The target, a protein-tyrosine-phosphatase from Pseudomonadota: MLERILIVCIGNICRSPSAQALMSEALSHDKRTVRIDSAGLAARVGLPMEPTARAVLLEHRHRPPTHRACQLERSMLQQADLVLVMERQHLDSIYRIAPEARGKTFLLGKWQDEAEIQDPFRRDRTAFEQAYRQIRTAVEAWTVRLSH

The starting minibinder, 93 residues long: MSDSELKFDSLLLKFLLKNGLLDKISSEEDFKNFAEKFRKKKSDSISPEDIIAEIAKYLGISESELKEIMENNKDRKESQKIFEELIKELKKL

A model of the two together, with the target as the first chain:
Amino acid sequence: MLERILIVCIGNICRSPSAQALMSEALSHDKRTVRIDSAGLAARVGLPMEPTARAVLLEHRHRPPTHRACQLERSMLQQADLVLVMERQHLDSIYRIAPEARGKTFLLGKWQDEAEIQDPFRRDRTAFEQAYRQIRTAVEAWTVRLSH
Amino acid sequence: MSDSELKFDSLLLKFLLKNGLLDKISSEEDFKNFAEKFRKKKSDSISPEDIIAEIAKYLGISESELKEIMENNKDRKESQKIFEELIKELKKL
């Protein structure tokens, strides 16, 4: 069965840890343990979730776990059963790092007509709220199909 | 959708993913239409070969090509287990 999901963005402080938190929450009642990890293509290693991203999650009544940004490594891609990224350029980066991951790597927004989720980092609160809504919708679409 | 229909669709998605075939599904509507067509073909007598034929037809590949993909899968045992559950759930519908 599907056991490991890896969610990837650039810095691993805004988008991928938010998606990780939401997906972990959505799959927490699954009878099978599914491990949800996140990493960054150019991670801000060791930093916690970006404060505005975290605040948006809390205001929407989520309980994001403690997070520390980590750098994406090829072994993480090899171990994952499903790899989810934010933008098409991230797909190209994954393919360069681990060509063998091509068949299991998709946009998080695959089910919303391959929608990309833009980086809210250093933008206003509205950008963070838009990213959150896109992430929530995308995660729900994946988890409805993965939770059974 | 009923819980049984959701479970069938989940197994179908996992089967496609485990065999590296999910990239051939371009949209949520495309997947829903494929899954619904499967669910409407329900029969107590449906064979594994019938299921392979329908998946191959939808994906636009031959049955022998699909069987080769399944046989050469590094996760063959897991993929086979998902396939067996898929058949079981289809018979319940």
């Amino acid at each position: 069965m599907l056991e490991r999901i890896l969610i990837v963005c650039i810095g691993n402080i805004c988008r991928s840890p938010s998606a990780q938190a939401l997906m972990s929450e959505a799959l927490s009642h699954d009878k099978r343990t599914v491990r949800i990890d996140s990493a960054g293509l150019a991670a801000r290693v060791g930093l916690p979730m970006e404060p505005t991203a975290r605040a948006v999650l809390l205001e929407h009544r989520h309980r994001p776990p403690t997070h520390r940004a980590c750098q994406l490594e090829r072994s993480m891609l090899q171990q994952a059963d499903l790899v989810l990224v934010m933008e098409r350029q991230h797909l190209d980066s994954i393919y360069r790092i681990a060509p063998e991951a091509r068949g299991k790597t998709f946009l998080l927004g695959k089910w919303q007509d391959e929608a990309e989720i833009q980086d809210p980092f250093r933008r206003d609160r509205t950008a963070f709220e838009q990213a959150y809504r896109q992430i929530r919708t995308a995660v729900e679409a994946w988890t409805v199909r993965l939770s059974h | 959708m009923s819980d049984s229909e959701l479970k069938f669709d989940s197994l179908l998605l996992k089967f496609l993913l485990k065999n590296g075939l999910l990239d051939k599904i371009s949209s949520e509507e495309d997947f829903k239409n494929f899954a619904e067509k499967f669910r409407k073909k329900k029969s107590d007598s449906i064979s594994p070969e019938d299921i392979i034929a329908e998946i191959a037809k939808y994906l636009g590949i031959s049955e022998s090509e699909l069987k080769e993909i399944m046989e050469n899968n590094k996760d063959r045992k897991e993929s086979q287990k998902i396939f067996e559950e898929l058949i079981k759930e289809l018979k319940k519908l």

The site combined a hydrophobic patch on the target (Leu2, Leu82, Phe106, Trp111, Trp142 and Leu146) with charged residues, including Asp81, Lys110 and Arg145. The binder met it mainly through its first helix, the following loop and its second helix. All structures and outcomes here came from computation, and no affinity was measured. Each step swapped binder residues in the baseline, the best design up to that point.

Step 1, S27W, was predicted to diminish binding sharply. Binder loop residue Ser27 had only grazed target Trp111, and the variant could not be placed with confidence. So marginal a contact did not explain the loss, though a bulky indole may have disturbed the loop.

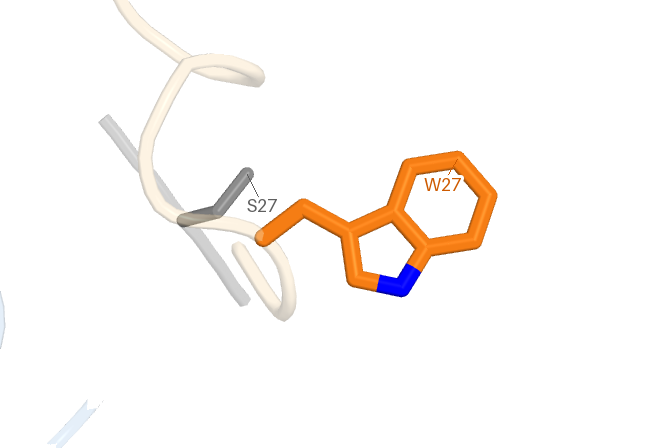
S27W, with no target residue near enough to draw; close-ups show old side chains in gray, new ones in orange and target residues in blue. Throughout, dashed lines are the polar contacts of just the one model drawn; the text follows the consensus of the predictions, so the two can differ.

Step 2, S64K, left predicted binding essentially unchanged. Neither serine nor lysine at this position in the binder's fourth helix made steady contact with the target, and the swap was not kept.

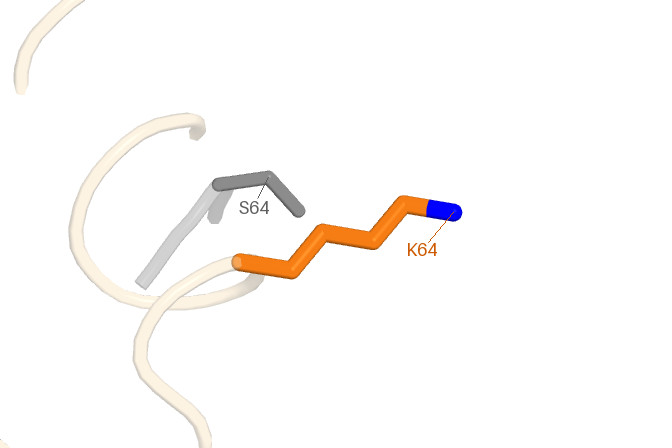
S64K, with no target residue in range.

With L17V in step 3, the modelled interface deteriorated badly. From the binder's first helix, Leu17 had nestled against target Leu2, Leu82, Lys104 and Phe106; with valine, no reliable pose emerged. Valine is also hydrophobic, but shorter and less suited to helices, so it probably could not fill the same space.

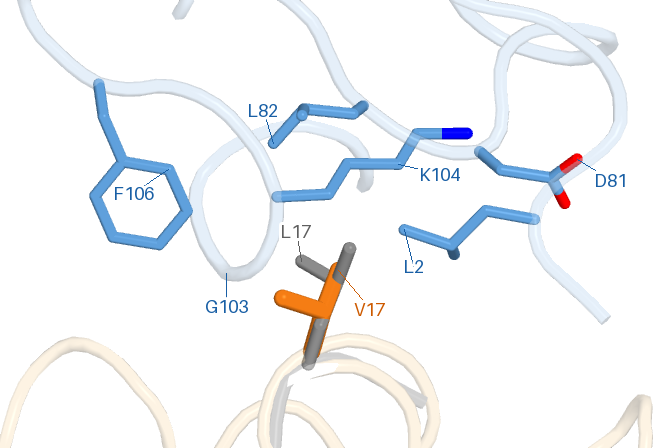
L17V among target Leu2, Asp81, Leu82, Gly103, Lys104 and Phe106.

Step 4, E28A, was expected to enhance affinity and became the baseline. Glu28, in the binder's second helix, had lain against target Trp111 and Arg145, forming a salt bridge with the arginine. Alanine kept only the tryptophan contact. Perhaps a small, helix-favoring side chain suited the aromatic ring well enough to outweigh the lost ion pair.

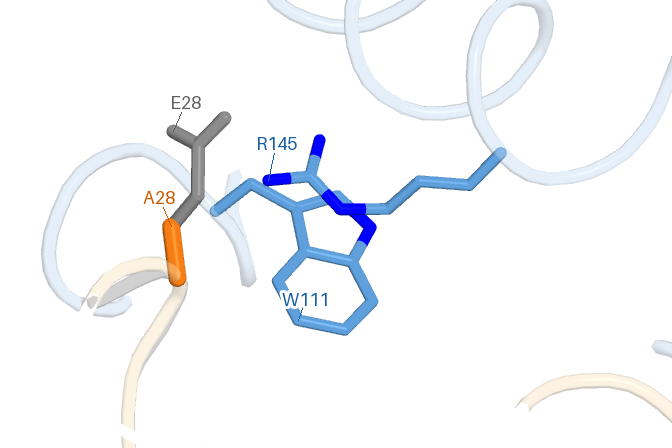
E28A beside target Trp111 and Arg145.

L22D, in step 5, made a much poorer predicted binder. Binder loop residue Leu22 had rested on target Phe106, Lys110 and Trp142, whereas the aspartate variant had no dependable placement. Burying a carboxylate against aromatic rings was probably too costly, even with a lysine nearby.

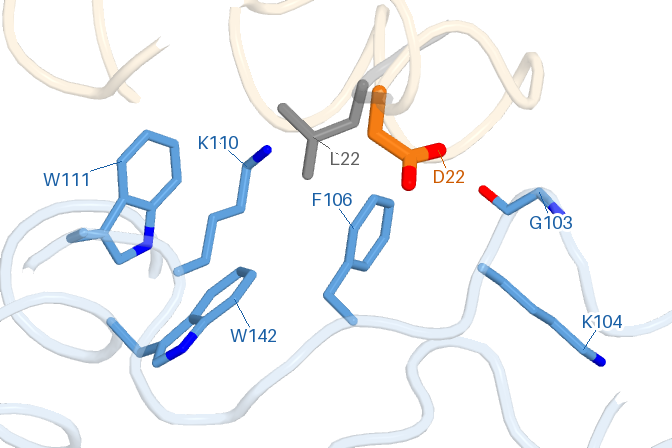
L22D, overlaid on the earlier pose, with target Gly103, Lys104, Phe106, Lys110, Trp111 and Trp142.

Predicted binding was stronger after step 6, K32D, which was carried forward. Lys32, in the binder's second helix, had no steady target contact in the baseline. Aspartate formed a salt bridge with target Arg145, and neighboring binder Phe31 settled against that arginine too. The charge reversal apparently gave Arg145 an acidic partner again, from a different position.

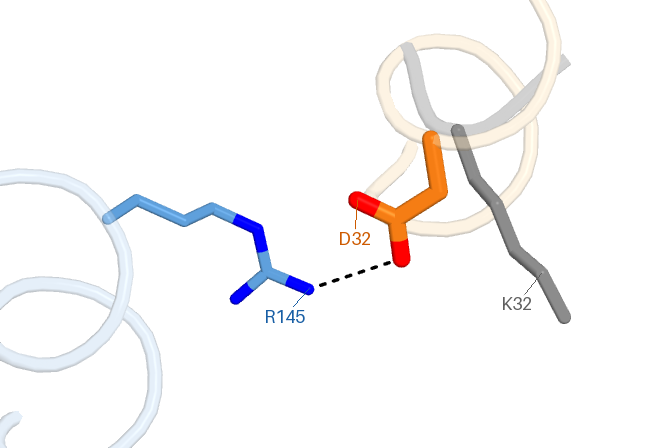
K32D with target Arg145.

Step 7, M70V, made no real difference to predicted binding and was set aside. Neither side chain engaged the target from the binder's fourth helix, although binder Phe31 lost its contact with target Arg145.

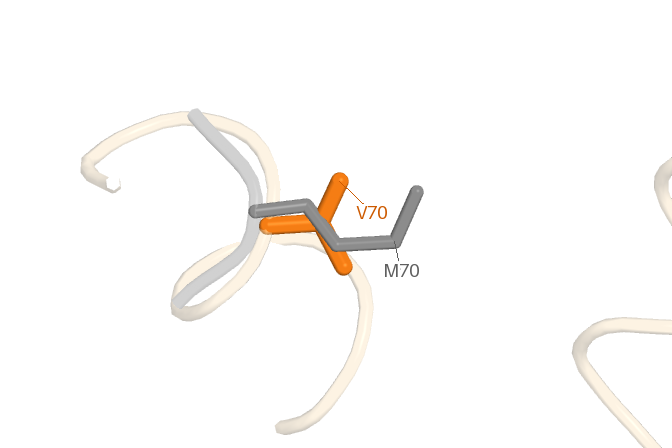
M70V, with no target residue nearby.

D32Y, in step 8, was expected to reduce affinity greatly. It removed the binder aspartate paired with target Arg145, and no trustworthy pose remained. Tyrosine is large and neutral, so either lost charge or added bulk could have been responsible.

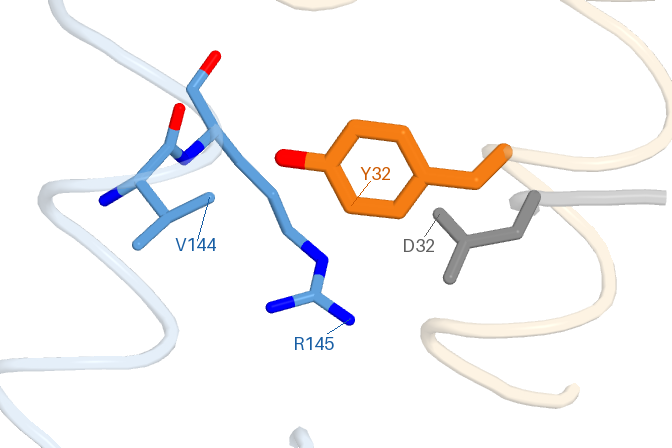
D32Y near target Val144 and Arg145.

Step 9, L6K/D23G/E89T, was predicted to boost binding, and all three swaps joined the baseline. In the binder's first helix, Leu6 had touched target His148, a contact lysine did not keep. Loop position 23 skimmed target Phe106 and Lys110 before and after, while position 89, in the fifth helix, stayed out of contact. Binder Ser10 also left His148, and binder Lys14 was no longer close to the like charge of target Arg32. Less repulsion may have helped, but no single swap could be credited.

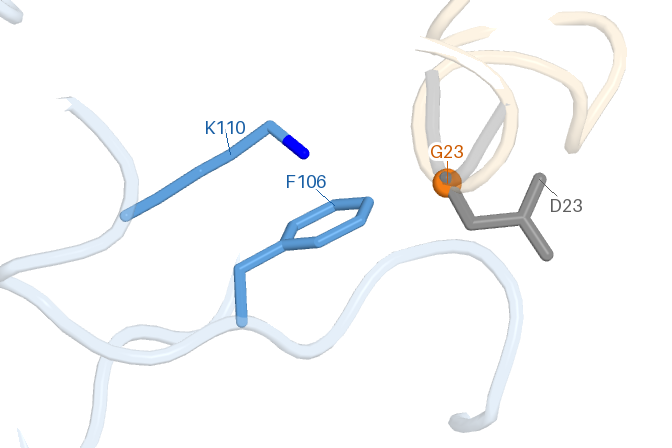
D23G beside target Phe106 and Lys110.

The modelled interface improved with Y58H/D75E/I87V in step 10, and this set was also adopted. Binder positions 58 and 87, in the third and fifth helices, had no steady target contact either way. Loop residue Glu75 came near target Asp81, and binder Lys14 returned toward target Arg32, both like-charge pairings. Target Trp111 gained contact with binder Phe31 but lost it with binder Leu22. These mixed shifts offered no clear explanation.

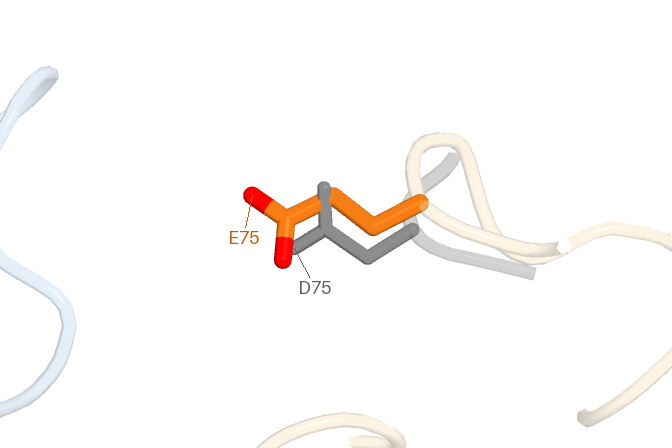
D75E, with no target residue close enough to show.

Predicted binding held level in step 11, E54I. This position in the binder's third helix did not engage the target as either an acidic or a hydrophobic residue, and the baseline stood.

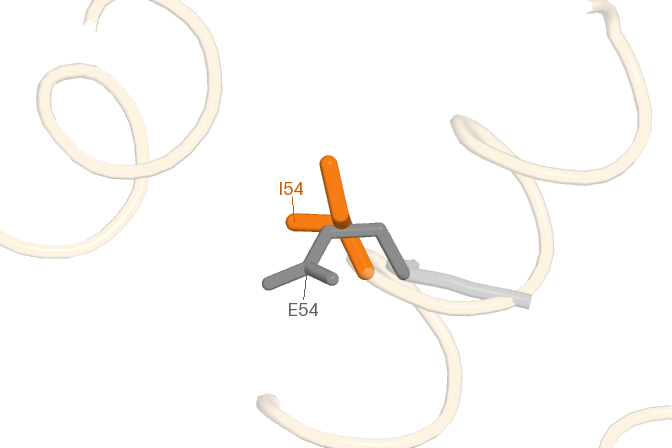
E54I, with no target residue in view.

Step 12, L13G/K18L/L22E, left predicted binding far weaker. In the binder's first helix, Leu13 had pressed against target Trp111, Arg145 and Leu146, and Lys18 had formed a salt bridge with target Asp81. The swaps removed that side chain and that charge while again putting an acid at position 22. The variant had no confident placement, and any of the three could have contributed.

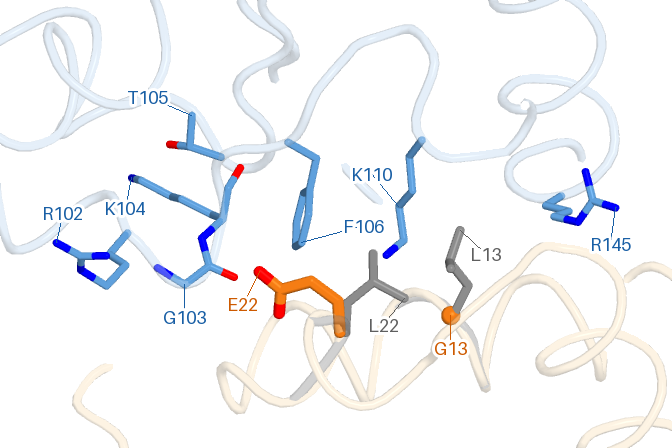
L22E and L13G, overlaid on the earlier pose, with target Arg102, Gly103, Lys104, Thr105, Phe106, Lys110 and Arg145.

I25M, in step 13, gave a poorer predicted binder. This binder loop position kept its backbone hydrogen bond to target Lys110, but methionine lost isoleucine's packing against target Trp111. Binder Leu22 also traded contact with Lys110 for Trp111. The branched, less flexible isoleucine seemed the better fit.

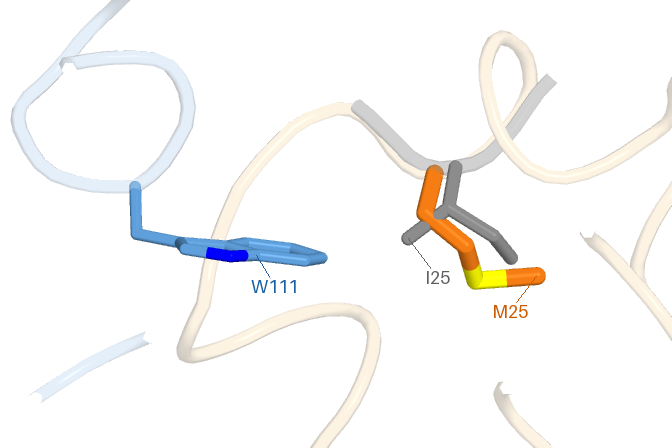
I25M next to target Trp111.

In step 14, S10D/K18R/E78V, the modelled interface deteriorated considerably. Ser10, in the binder's first helix, had hydrogen-bonded to the backbone of target Leu146. Aspartate instead bonded to and lay against target His148, which binder Lys7 no longer touched. Binder Arg18 preserved the salt bridge with target Asp81 and added a hydrogen bond to the backbone of target Met1, which binder position 78 still only brushed. The new bonds brought no net benefit, though the harmful swap was not isolated.

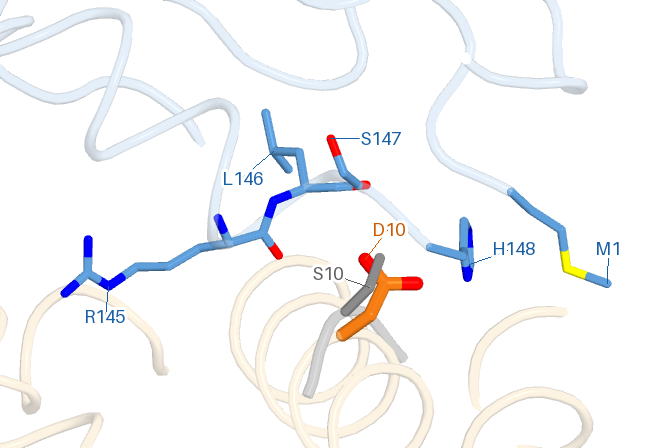
S10D with target Met1, Arg145, Leu146, Ser147 and His148.

Step 15, K7Q/D9A/S27R, was predicted to diminish binding steeply. In the binder's first helix, position 7 still leaned on target His148 and position 9 still grazed target Arg145. Binder Arg27 lightly touched target Trp111 and Asp113, while Trp111 exchanged binder Ile25 for Leu22. That exchange echoed I25M, but such modest changes did not account for so large a drop.

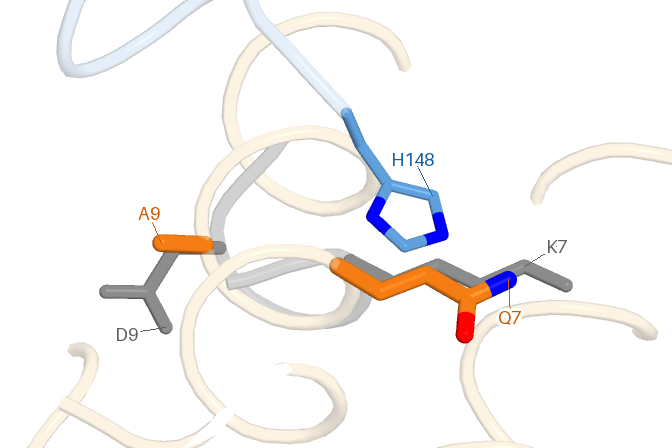
K7Q and D9A with target His148.

G20Y, in step 16, was expected to reduce affinity severely. Binder loop residue Gly20 had made only glancing contact with target Gly103, and the tyrosine variant yielded no reliable pose. The ring may have lacked room, or the loop may have needed a backbone shape that glycine adopts easily.

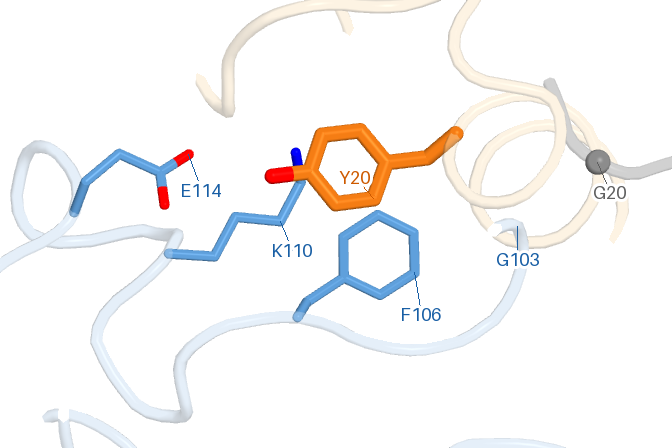
G20Y, overlaid on the earlier pose, with target Gly103, Phe106, Lys110 and Glu114.

Predicted binding was much weaker with K7M/L22A/A28E in step 17. Binder Met7 stayed on target His148, and the restored Glu28 regained its salt bridge with target Arg145. Binder Ala22 kept target Phe106 and made a backbone hydrogen bond to Lys110, but no longer reached Trp142. The binder's first helix gained contacts with His148, while its Ser10 lost the bond to target Leu146 and its Leu17 left target Leu82 and Lys104. Poorer hydrophobic packing plausibly contributed, as did the reversal of E28A, but their effects could not be separated.

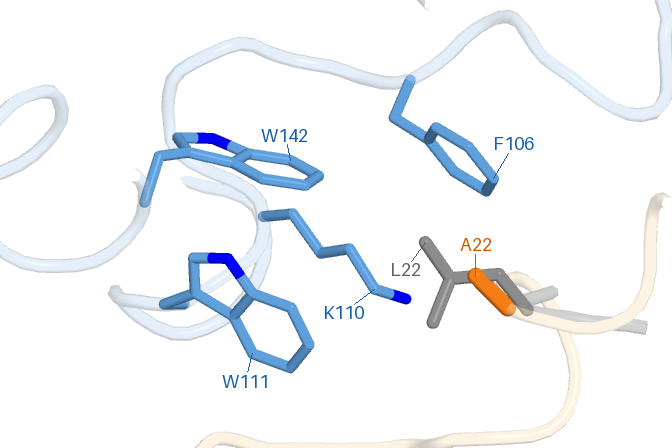
L22A with target Phe106, Lys110, Trp111 and Trp142.

Step 18, L13R/D32N/E78D, produced a far poorer predicted binder. It replaced binder Leu13 with a positive charge beside target Arg145, neutralized the binder aspartate paired with that arginine, and shortened binder Glu78, which had scarcely touched target Met1. No convincing pose was found. The first two swaps were the likelier causes, although neither was tested alone.

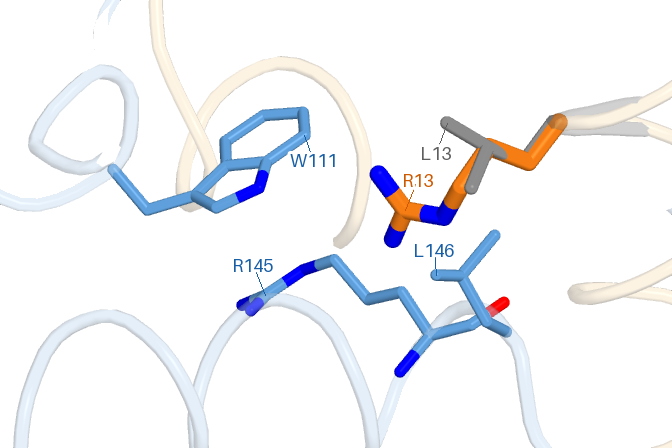
L13R, overlaid on the earlier pose, with target Trp111, Arg145 and Leu146.

The best design overall was the baseline from step 10, carrying L6K/D23G/E28A/K32D/Y58H/D75E/I87V/E89T. It had a confidently modelled interface and much stronger predicted binding than the start.

Its sequence: MSDSEKKFDSLLLKFLLKNGLLGKISSAEDFDNFAEKFRKKKSDSISPEDIIAEIAKHLGISESELKEIMENNKERKESQKIFEELVKTLKKL

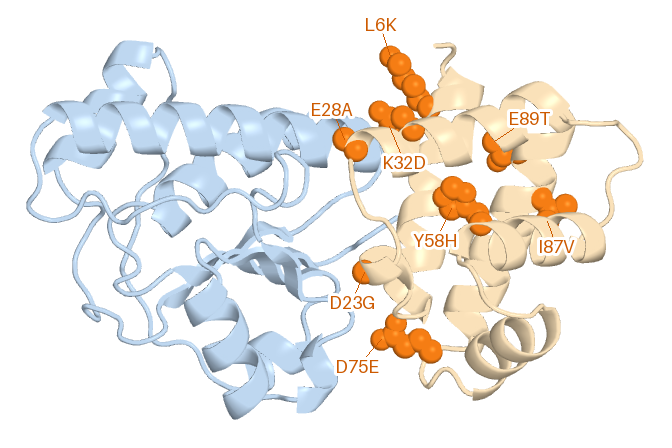
The whole final complex, with the target in pale blue, the binder in pale orange and side chains that differ from the start as orange spheres.

Against this target, the predictions favored well-fitted hydrophobic side chains at the binder's contact face: leucine at 17 against target Leu2 and Leu82, leucine at 22 against Phe106 and Trp142, and isoleucine at 25 and alanine at 28 against Trp111. Target Arg145 was best served by an aspartate at binder position 32. The best design also retained Leu13 and Phe31 against target Trp111 and Arg145, Ser10 bonded to the backbone of target Leu146, and Lys18 paired with target Asp81, though none of these binder residues was tested alone.

The predictions argued against shortening binder Leu17, putting an acid at 22, using methionine at 25, or placing large aromatics at 20, 27 or 32. Single swaps at positions that did not touch the target changed little unless, like K32D, they created a contact. An extra salt bridge or hydrogen bond was no guarantee of stronger predicted binding.